Target, archaeal large ribosomal subunit protein eL18: MQHRAPTNPELADTIGFLKRKGRQTQTPLWTAVADYLGKSRRSRVVLNLGQVSRHASEGDTVVVPGKVLSSGDPAPKLTIAAFKFSPRALLKVEKAGGRCIPISRLVEENPSGTKVKLLR

Starting antibody Fv: VH: EVQLLESGGGLVQPGGSLRLSCAASGFLFYFSNMSWVRQAPGKGLEWVSSILYDGSYTYYADSVKGRFTISRDNSKNTLYLQMNSLRAEDTAVYYCARENGIRPRAPTGFDVWGQGTTVTVSS VL: QAVLTQPASLSASPGASASLTCTLRSGISVGSYNIYWYQQKPGSPPQYLLRYKSDSSKQQGSGVPSRFSGSKDASANAGILLISGLQSEDEADYYCMIVHSSSVVFGGGTKLTVL

Backbone model:
């Protein structure tokens, strides 16, 4: 699984942070998220809110190792962590009583990844 | 460990200028919206300004609009506040603060605060 | 009229509970807002305690003991910070905060004394 380092410095920093935290806390979830983010651009995860909601229940915490787009409706009261969000996705999640955060913030708040669903 | 460290405060005469800096460490600065909050001696907290993670939008309290400019340099993990046309009522401890989430049209609350840097505006 | 009003001071005994209020002015409803709470000890910066919007939308700050909790009193149009099992180190200034009209607004703060 050798690939060139990402040229986007914010993405490279996120991958490095996740790998470090995954080892420090012995949490394979963060390493898995880092691996998904490190894939080529064409293989990176992009999910619409409708796709997220098919795999999440009200109040769930989910991590999307990529970008969240705005098509469809979110399940109520989700916490969604992702690398990027479209502006409309942010609005829809907020209107449904949910919360959008960066992946690194999810790691700070829940280092062990307890009850976090990885969506890809 | 998440840390914010402000610097650049000092004594300045009315009408003068200062530039405050806030060095961020222990978190991915580019993904955080940032704010300045001040506290005059013996008084409560007063929000001053906020800036989005990529610098694309800035927000100001009415009391500082046109005089203060918030900016950031994501390559240096540093937040700035340029303060011009300073007045006695700008005397305060200035705190750098990290916002608690992402909202498209407004700041959020703050989950990490720096130690503060003191600005005194006095003749 | 101030957007947020807090009583200037409150006293309570060790081991008891303190209920700190943050009242929104008429014309805006507490139900619509995340209420953020901060603790500030003399000579120190504020520290984030918690955010409360509803029982299903709330967040405890990192390392903040569970004896700190948030709630709302809709009839009083107020956010509530409850501190149970009061300890001497809980003596501090407490600020509430909301985001209103794209601006951050703090309450005036409550000085809690633990006697």
């Amino acid at each position: 699984m050798q690939h060139r380092a990402p040229t986007n410095p914010e993405l490279a920093d996120t991958i490095g942070f996740l790998k470090r935290k995954g080892r420090q806390t012995q949490t394979p979830l963060w390493t898995a998220v880092a691996d998904y983010l490190g894939k080529s651009r064409r293989s990176r995860v992009v999910l619409n809110l409708g796709q997220v909601s098919r795999h999440a229940s009200e109040g769930d915490t989910v991590v999307v190792p990529g970008k969240v787009l705005s098509s469809g409706d979110p399940a109520p009261k989700l916490t969604i962590a992702a690398f990027k969000f479209s502006p409309r996705a942010l609005l829809k999640v907020e209107k449904a009583g949910g919360r959008c955060i960066p992946i690194s913030r999810l790691v700070e708040e829940n280092p062990s990844g307890t009850k976090v669903k990885l969506l890809r | 460990e998440v840390q914010l460290l402000e610097s650049g405060g000092g004594l300045v005469q009315p009408g003068g200028s200062l530039r405050l800096s806030c060095a961020a460490s222990g978190f991915l600065f580019y993904f955080s919206n940032m704010s300045w909050v001040r506290q005059a001696p013996g008084k409560g907290l007063e929000w001053v300004s906020s800036i989005l993670y990529d610098g694309s939008y800035t927000y100001y309290a009415d009391s500082v609009k046109g005089r203060f400019t918030i900016s950031r340099d994501n390559s240096k993990n540093t937040l700035y506040l340029q303060m011009n046309s300073l007045r006695a009522e700008d005397t305060a401890v200035y705190y750098c603060a990290r916002e608690n989430g992402i909202r498209p049209r407004a700041p959020t609350g703050f989950d990490v605060w720096g130690q503060g840097t003191t600005v005194t505006v006095s003749s | 009229q101030a957007v947020l009003t807090q009583p200037a001071s409150l006293s309570a005994s060790p081991g008891a509970s303190a209920s700190l209020t943050c009242t929104l002015r008429s014309g805006i409803s507490v139900g619509s807002y995340n209420i953020y709470w901060y603790q500030q000890k003399p000579g120190s910066p504020p520290q984030y305690l918690l955010r409360y919007k509803s029982d299903s939308s709330k967040q405890q700050g990192s390392g903040v003991p569970s004896r700190f909790s948030g709630s709302k009193d809709a009839s009083a149009n107020a956010g509530i910070l409850l501190i149970s099992g009061l300890q001497s180190e809980d003596e501090a200034d407490y600020y509430c905060m909301i985001v209103h009209s794209s601006s951050v607004v703090f309450g005036g703060g409550t000085k809690l004394t633990v006697l």

Binder residues are marked HC (heavy chain) or LC (light chain) and numbered sequentially along each chain; unmarked residues are the target's. The site spans helical residues, including Glu10, Phe17, Leu90, Glu94 and Arg105, a strand from Arg99 to Pro102, and loop residues Phe83 and Phe85. CDR-H1 and CDR-H3 make most of the starting contacts. No binder here has been made or tested; all structures and outcomes are computed.

## Round 1: HC Phe31

HC phenylalanine 31 to lysine replaces a CDR-H1 ring that rests against Glu10, Phe83 and Pro102. The variant's predicted affinity is lower than that of the running best, here the starting design. No reliable pose emerges, but a charged, flexible chain probably suits this largely nonpolar patch poorly.

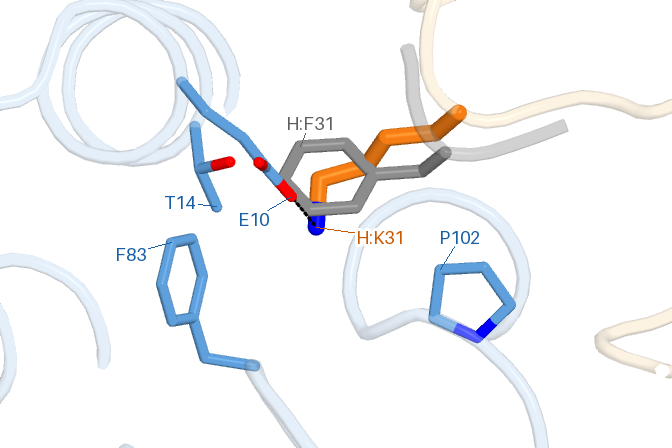
HC phenylalanine 31 (gray) to lysine (orange), with target residues Glu10, Thr14, Phe83 and Pro102 (blue). In every panel, a dashed line is a polar contact in that particular model; the text counts only contacts that most of the models share.

## Round 2: HC Glu99

HC glutamate 99 to aspartate shortens a CDR-H3 residue whose backbone hydrogen-bonds to Arg105. The edit is predicted to weaken binding. The complex cannot be placed with confidence; the longer side chain may support the loop's shape.

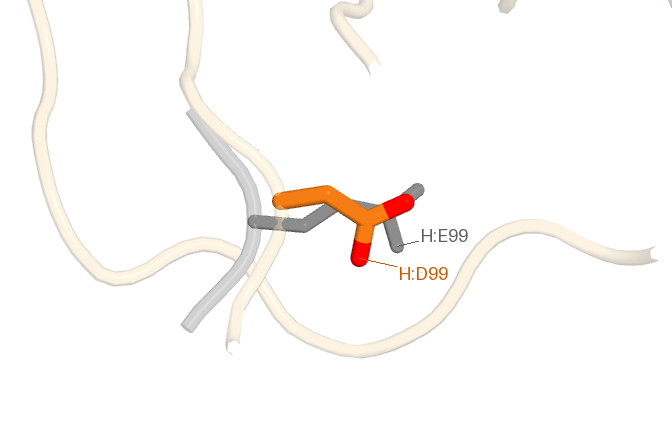
HC glutamate 99 to aspartate, with no target residue near enough to show.

## Round 3: LC Ser56

LC serine 56 to arginine alters a CDR-L2 residue that grazes Lys77. Predicted affinity roughly holds, and the edit is not kept. The arginine puts a positive charge near Lys77, apparently at little cost.

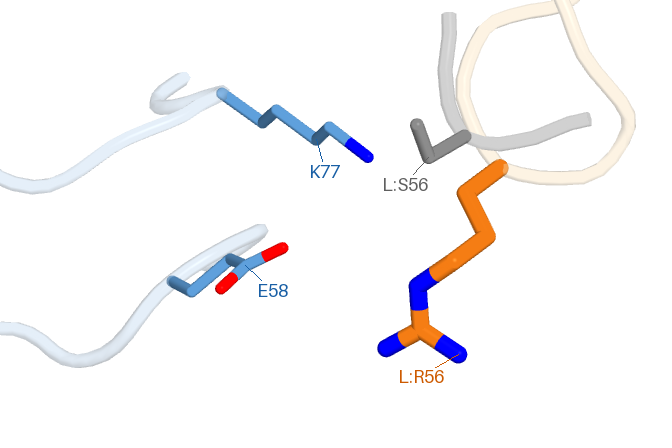
LC serine 56 to arginine, near Glu58 and Lys77.

## Round 4: HC Arg103

HC arginine 103 to serine replaces the CDR-H3 salt-bridge partner of Glu94. Binding is predicted to be about unchanged, and the arginine stays. Serine only brushes Glu94, while HC Arg105 gains contact with Leu91, which may compensate.

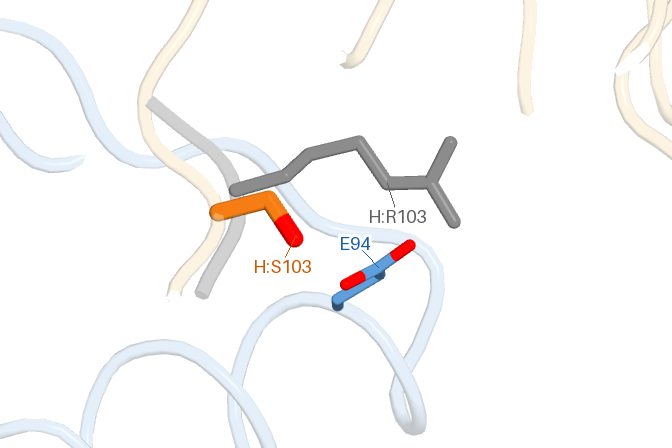
HC arginine 103 to serine, beside Glu94.

## Round 5: HC Phe31

HC phenylalanine 31 to tyrosine adds a hydroxyl to the ring contacting Glu10, Phe83 and Pro102. Computed affinity is lower than that of the running best. No dependable pose results; the patch may lack room or a partner for the hydroxyl.

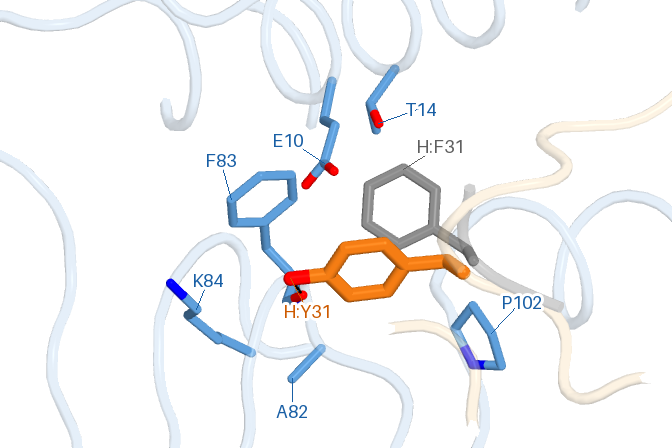
HC phenylalanine 31 to tyrosine, with Glu10, Phe83 and Pro102 among its neighbors.

## Round 6: HC Phe31 and HC Ser32

HC phenylalanine 31 to leucine accompanies HC serine 32 to glutamate. The ring meets Glu10, Phe83 and Pro102, and the serine hydrogen-bonds to Arg105. Together the edits are expected to make the binder less potent. The pose is uncertain, and neither edit can be blamed separately.

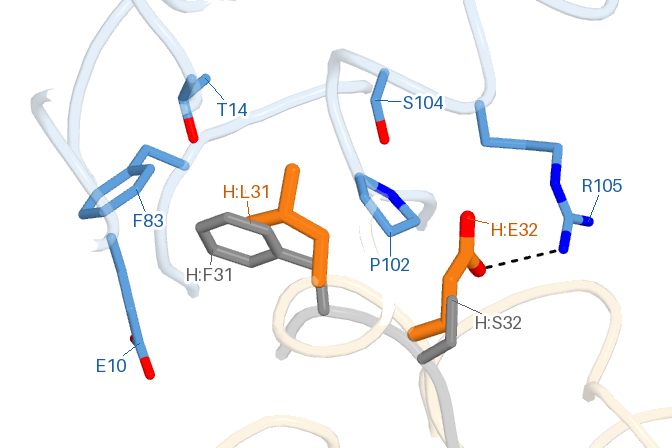
HC phenylalanine 31 to leucine and HC serine 32 to glutamate, near Glu10, Phe83, Pro102 and Arg105.

## Round 7: HC Pro104

HC proline 104 to alanine changes a CDR-H3 residue lying against Leu90 and Leu91. As a result, predicted affinity increases, and the variant becomes the running best. Alanine keeps both contacts, and HC Ile102 gains a backbone-to-backbone hydrogen bond with Cys100. Removing proline's constraint may let the loop settle against the target strand.

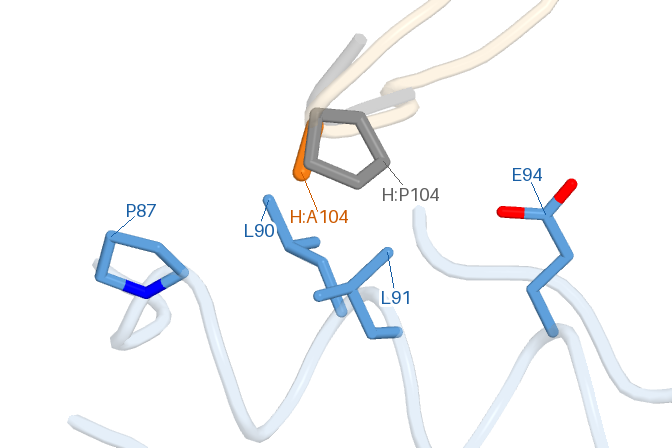
HC proline 104 to alanine, with Pro87, Leu90, Leu91 and Glu94.

## Round 8: LC Lys53

LC lysine 53 to arginine alters a CDR-L2 residue without a persistent target contact. The prediction is improved binding, and the edit is carried forward. Arginine lightly touches Glu94 and Gly97, and LC Ser57 gains a hydrogen bond to the Gly97 backbone. Its longer reach may help seat the loop.

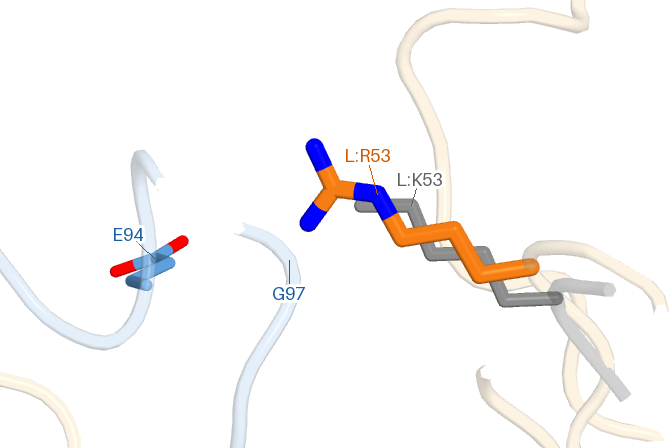
LC lysine 53 to arginine, near Glu94 and Gly97.

## Round 9: LC Arg53

LC arginine 53 to threonine shortens the side chain now skimming Glu94 and Gly97. Modelled affinity falls below that of the running best, so arginine stays. Threonine makes no lasting contact, suggesting that reach matters. Elsewhere, HC Tyr30 loses a hydrogen bond to Asp13, and LC Arg51 no longer lies close to Arg99.

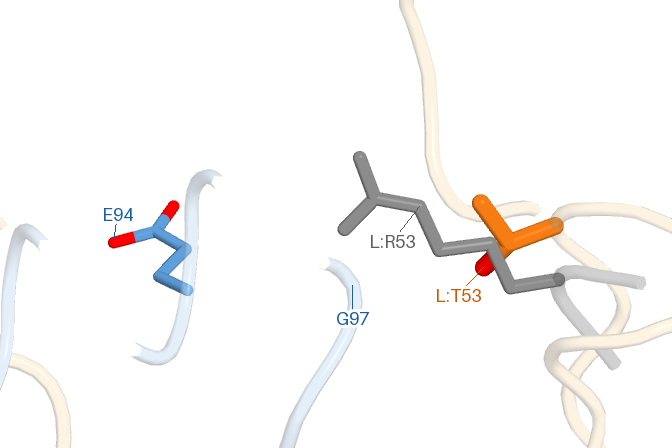
LC arginine 53 to threonine, with Glu94 and Gly97.

## Round 10: HC Arg103

HC arginine 103 to asparagine replaces a residue that now both packs against Glu94 and forms a salt bridge with it. The edit is predicted to render the binder far less potent. Asparagine retains only a hydrogen bond to Glu94. Lost charge alone cannot explain this, since serine is tolerated in round 4; the intervening edits may have made the arginine more important.

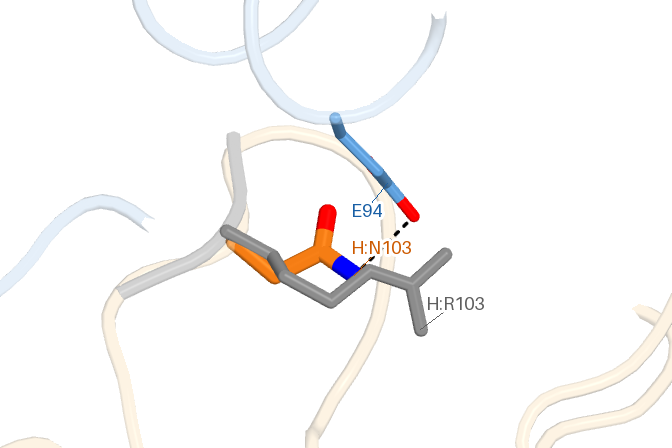
HC arginine 103 to asparagine, beside Glu94.

## Round 11: LC Ser56

LC serine 56 to tyrosine enlarges a residue that now touches and hydrogen-bonds to Lys77. Predicted affinity holds approximately, and serine stays. Tyrosine lies against Gly59 and Lys77, perhaps offsetting the loss of that hydrogen bond and the one between LC Ser57 and Gly97.

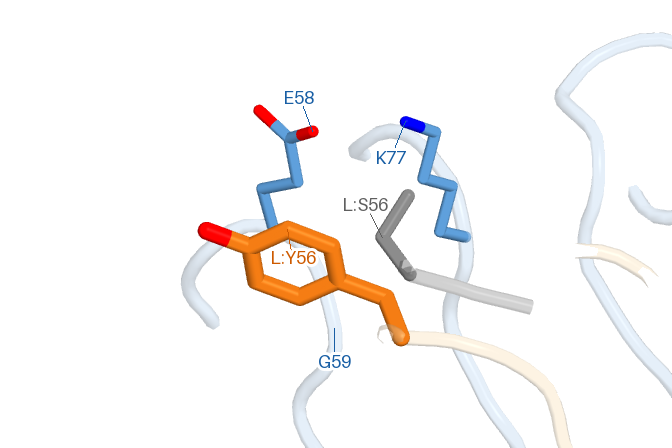
LC serine 56 to tyrosine, with Glu58, Gly59 and Lys77.

## Round 12: HC Leu28 and HC Leu52

HC leucine 28 to phenylalanine, in CDR-H1, accompanies HC leucine 52 to tyrosine, in CDR-H2. The first leucine contacts Asp13, Thr14, Phe17 and Ser104; the second has no stable target contact. Computed binding improves, and both edits join the running best.

HC Phe28 keeps all those partners except Thr14, while HC Tyr52 remains unengaged. LC Ser57 gains contact with Lys77, HC Tyr30 loses its packing against Asp13, and HC Ile102 loses Phe85 and Ile101. Aromatic packing with Phe17 may contribute, but neither edit is assessed alone.

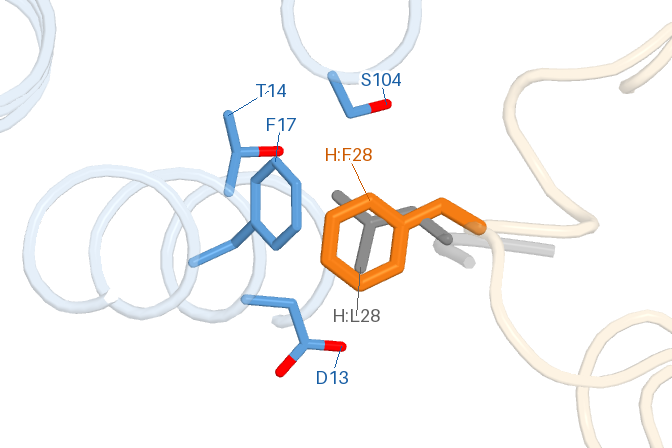
HC leucine 28 to phenylalanine, with Asp13, Thr14, Phe17 and Ser104.

## Round 13: HC Asn100

HC asparagine 100 to glutamine lengthens a CDR-H3 residue that hydrogen-bonds to Arg99 through its side chain, and to Arg99 and Arg105 through its backbone. Predicted affinity is far lower than that of the running best. Only the Arg105 bond survives, suggesting that the extra methylene spoils a close fit. Glu109 also loses a hydrogen bond with LC Gln59 and its proximity to HC Asp111.

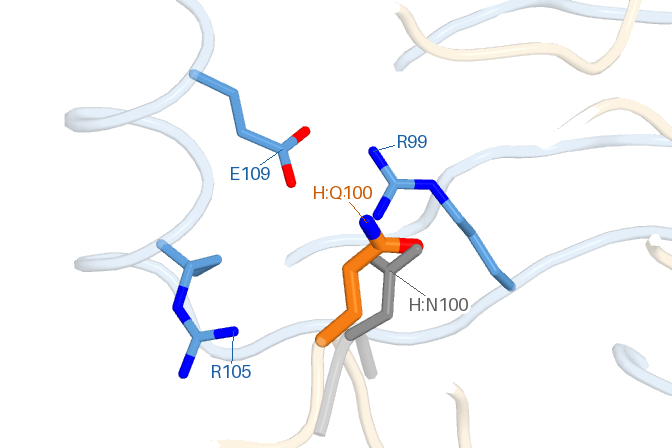
HC asparagine 100 to glutamine, near Arg99, Arg105 and Glu109.

## Round 14: HC Glu99

HC glutamate 99 to aspartate is applied to the current running best, where the glutamate's backbone still bonds to Arg105. The edit is expected to weaken binding greatly. Again there is no trustworthy pose, so a role in loop shape remains an inference.

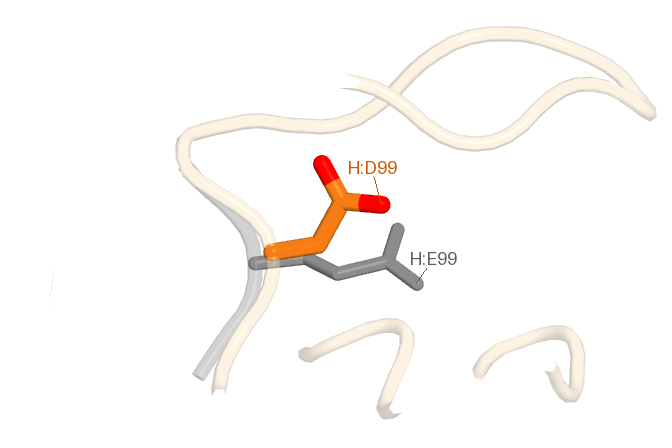
HC glutamate 99 to aspartate, with no target residue within drawing distance.

## Round 15: HC Phe28 and HC Gly101

HC phenylalanine 28 to serine accompanies HC glycine 101 to tryptophan. The ring contacts Asp13, Phe17 and Ser104, while the CDR-H3 glycine grazes Cys100, Ile101 and Arg105. Predicted affinity decreases sharply, and neither edit is kept.

HC Ser28 only hydrogen-bonds to Ser104, and HC Trp101 leans on Arg99. HC Asn100 loses its bonds to Arg99, and HC Tyr30 its bond to Asp13. These losses seem to outweigh restored contacts from HC Ile102 to Phe85 and Ile101, and from LC Ser56 to Lys77. Either edit, or both, could be responsible.

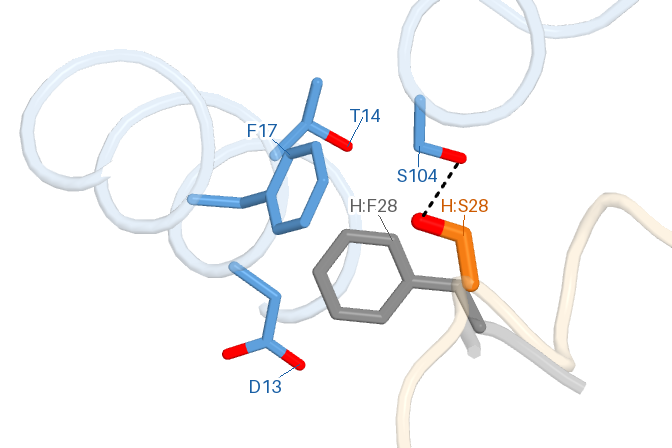
HC phenylalanine 28 to serine, with Asp13, Thr14, Phe17 and Ser104.

## Round 16: HC Ile102

HC isoleucine 102 to leucine reshapes a CDR-H3 residue that contacts Leu90 and Pro102 and shares a backbone hydrogen bond with Cys100. The prediction is improved binding, and the edit is kept. Leucine preserves that bond and the Pro102 contact, trading Leu90 for packing against Phe85 and Cys100. Branching farther from the backbone may suit this nonpolar surface.

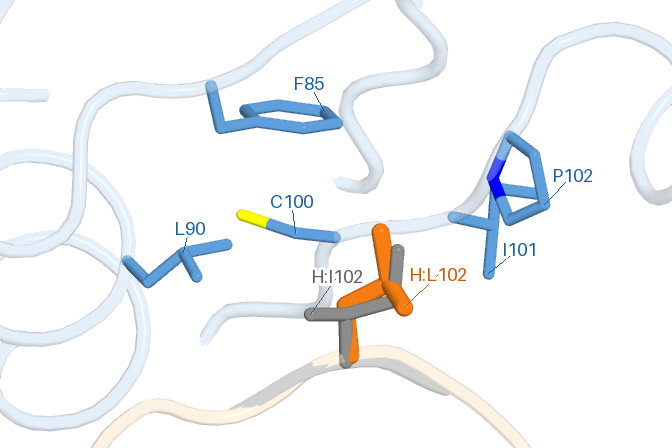
HC isoleucine 102 to leucine, with Phe85, Leu90, Cys100, Ile101 and Pro102.

## The overall best design

The best design carries HC Phe28, HC Tyr52, HC Leu102, HC Ala104 and LC Arg53, and is predicted to bind far better than the start.

Final sequence: VH: EVQLLESGGGLVQPGGSLRLSCAASGFFFYFSNMSWVRQAPGKGLEWVSSIYYDGSYTYYADSVKGRFTISRDNSKNTLYLQMNSLRAEDTAVYYCARENGLRARAPTGFDVWGQGTTVTVSS VL: QAVLTQPASLSASPGASASLTCTLRSGISVGSYNIYWYQQKPGSPPQYLLRYRSDSSKQQGSGVPSRFSGSKDASANAGILLISGLQSEDEADYYCMIVHSSSVVFGGGTKLTVL

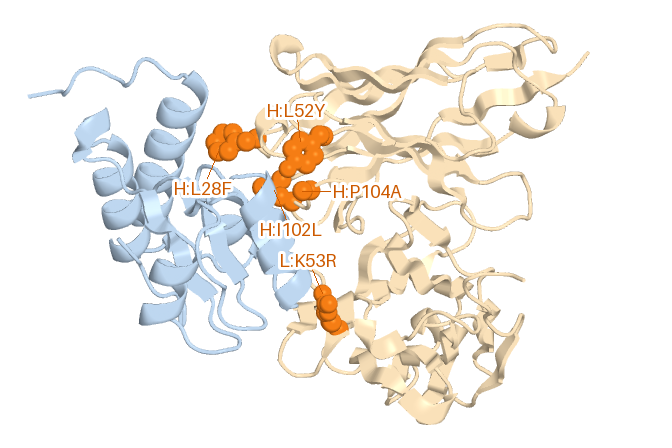
The final complex, with the target pale blue, the binder pale orange and side chains that differ from the start as orange spheres.

## What the predictions favor

The predictions favor nonpolar packing from both main HC loops. In CDR-H1, HC Phe31 covers Phe83 and Pro102, and HC Phe28, favored together with HC Tyr52, meets Phe17. In CDR-H3, HC Leu102 lies along the target strand, with small HC Ala104 against Leu90 and Leu91.

Polar contacts complete the modelled interface. HC Asn100 holds Arg99 and joins HC Ser32, HC Asp111 and the HC Glu99 backbone around Arg105. HC Arg98 pairs with Glu108, while HC Arg103 and LC Arg53 both form salt bridges with Glu94. LC position 56 tolerates larger side chains without clear benefit.

The predictions disfavor lysine or tyrosine at HC 31, asparagine at HC 103, threonine at LC 53, and the pairs HC Leu31 with HC Glu32 and HC Ser28 with HC Trp101. They also favor keeping exact side-chain length near the base of CDR-H3, where one methylene fewer at HC 99 or one more at HC 100 is costly.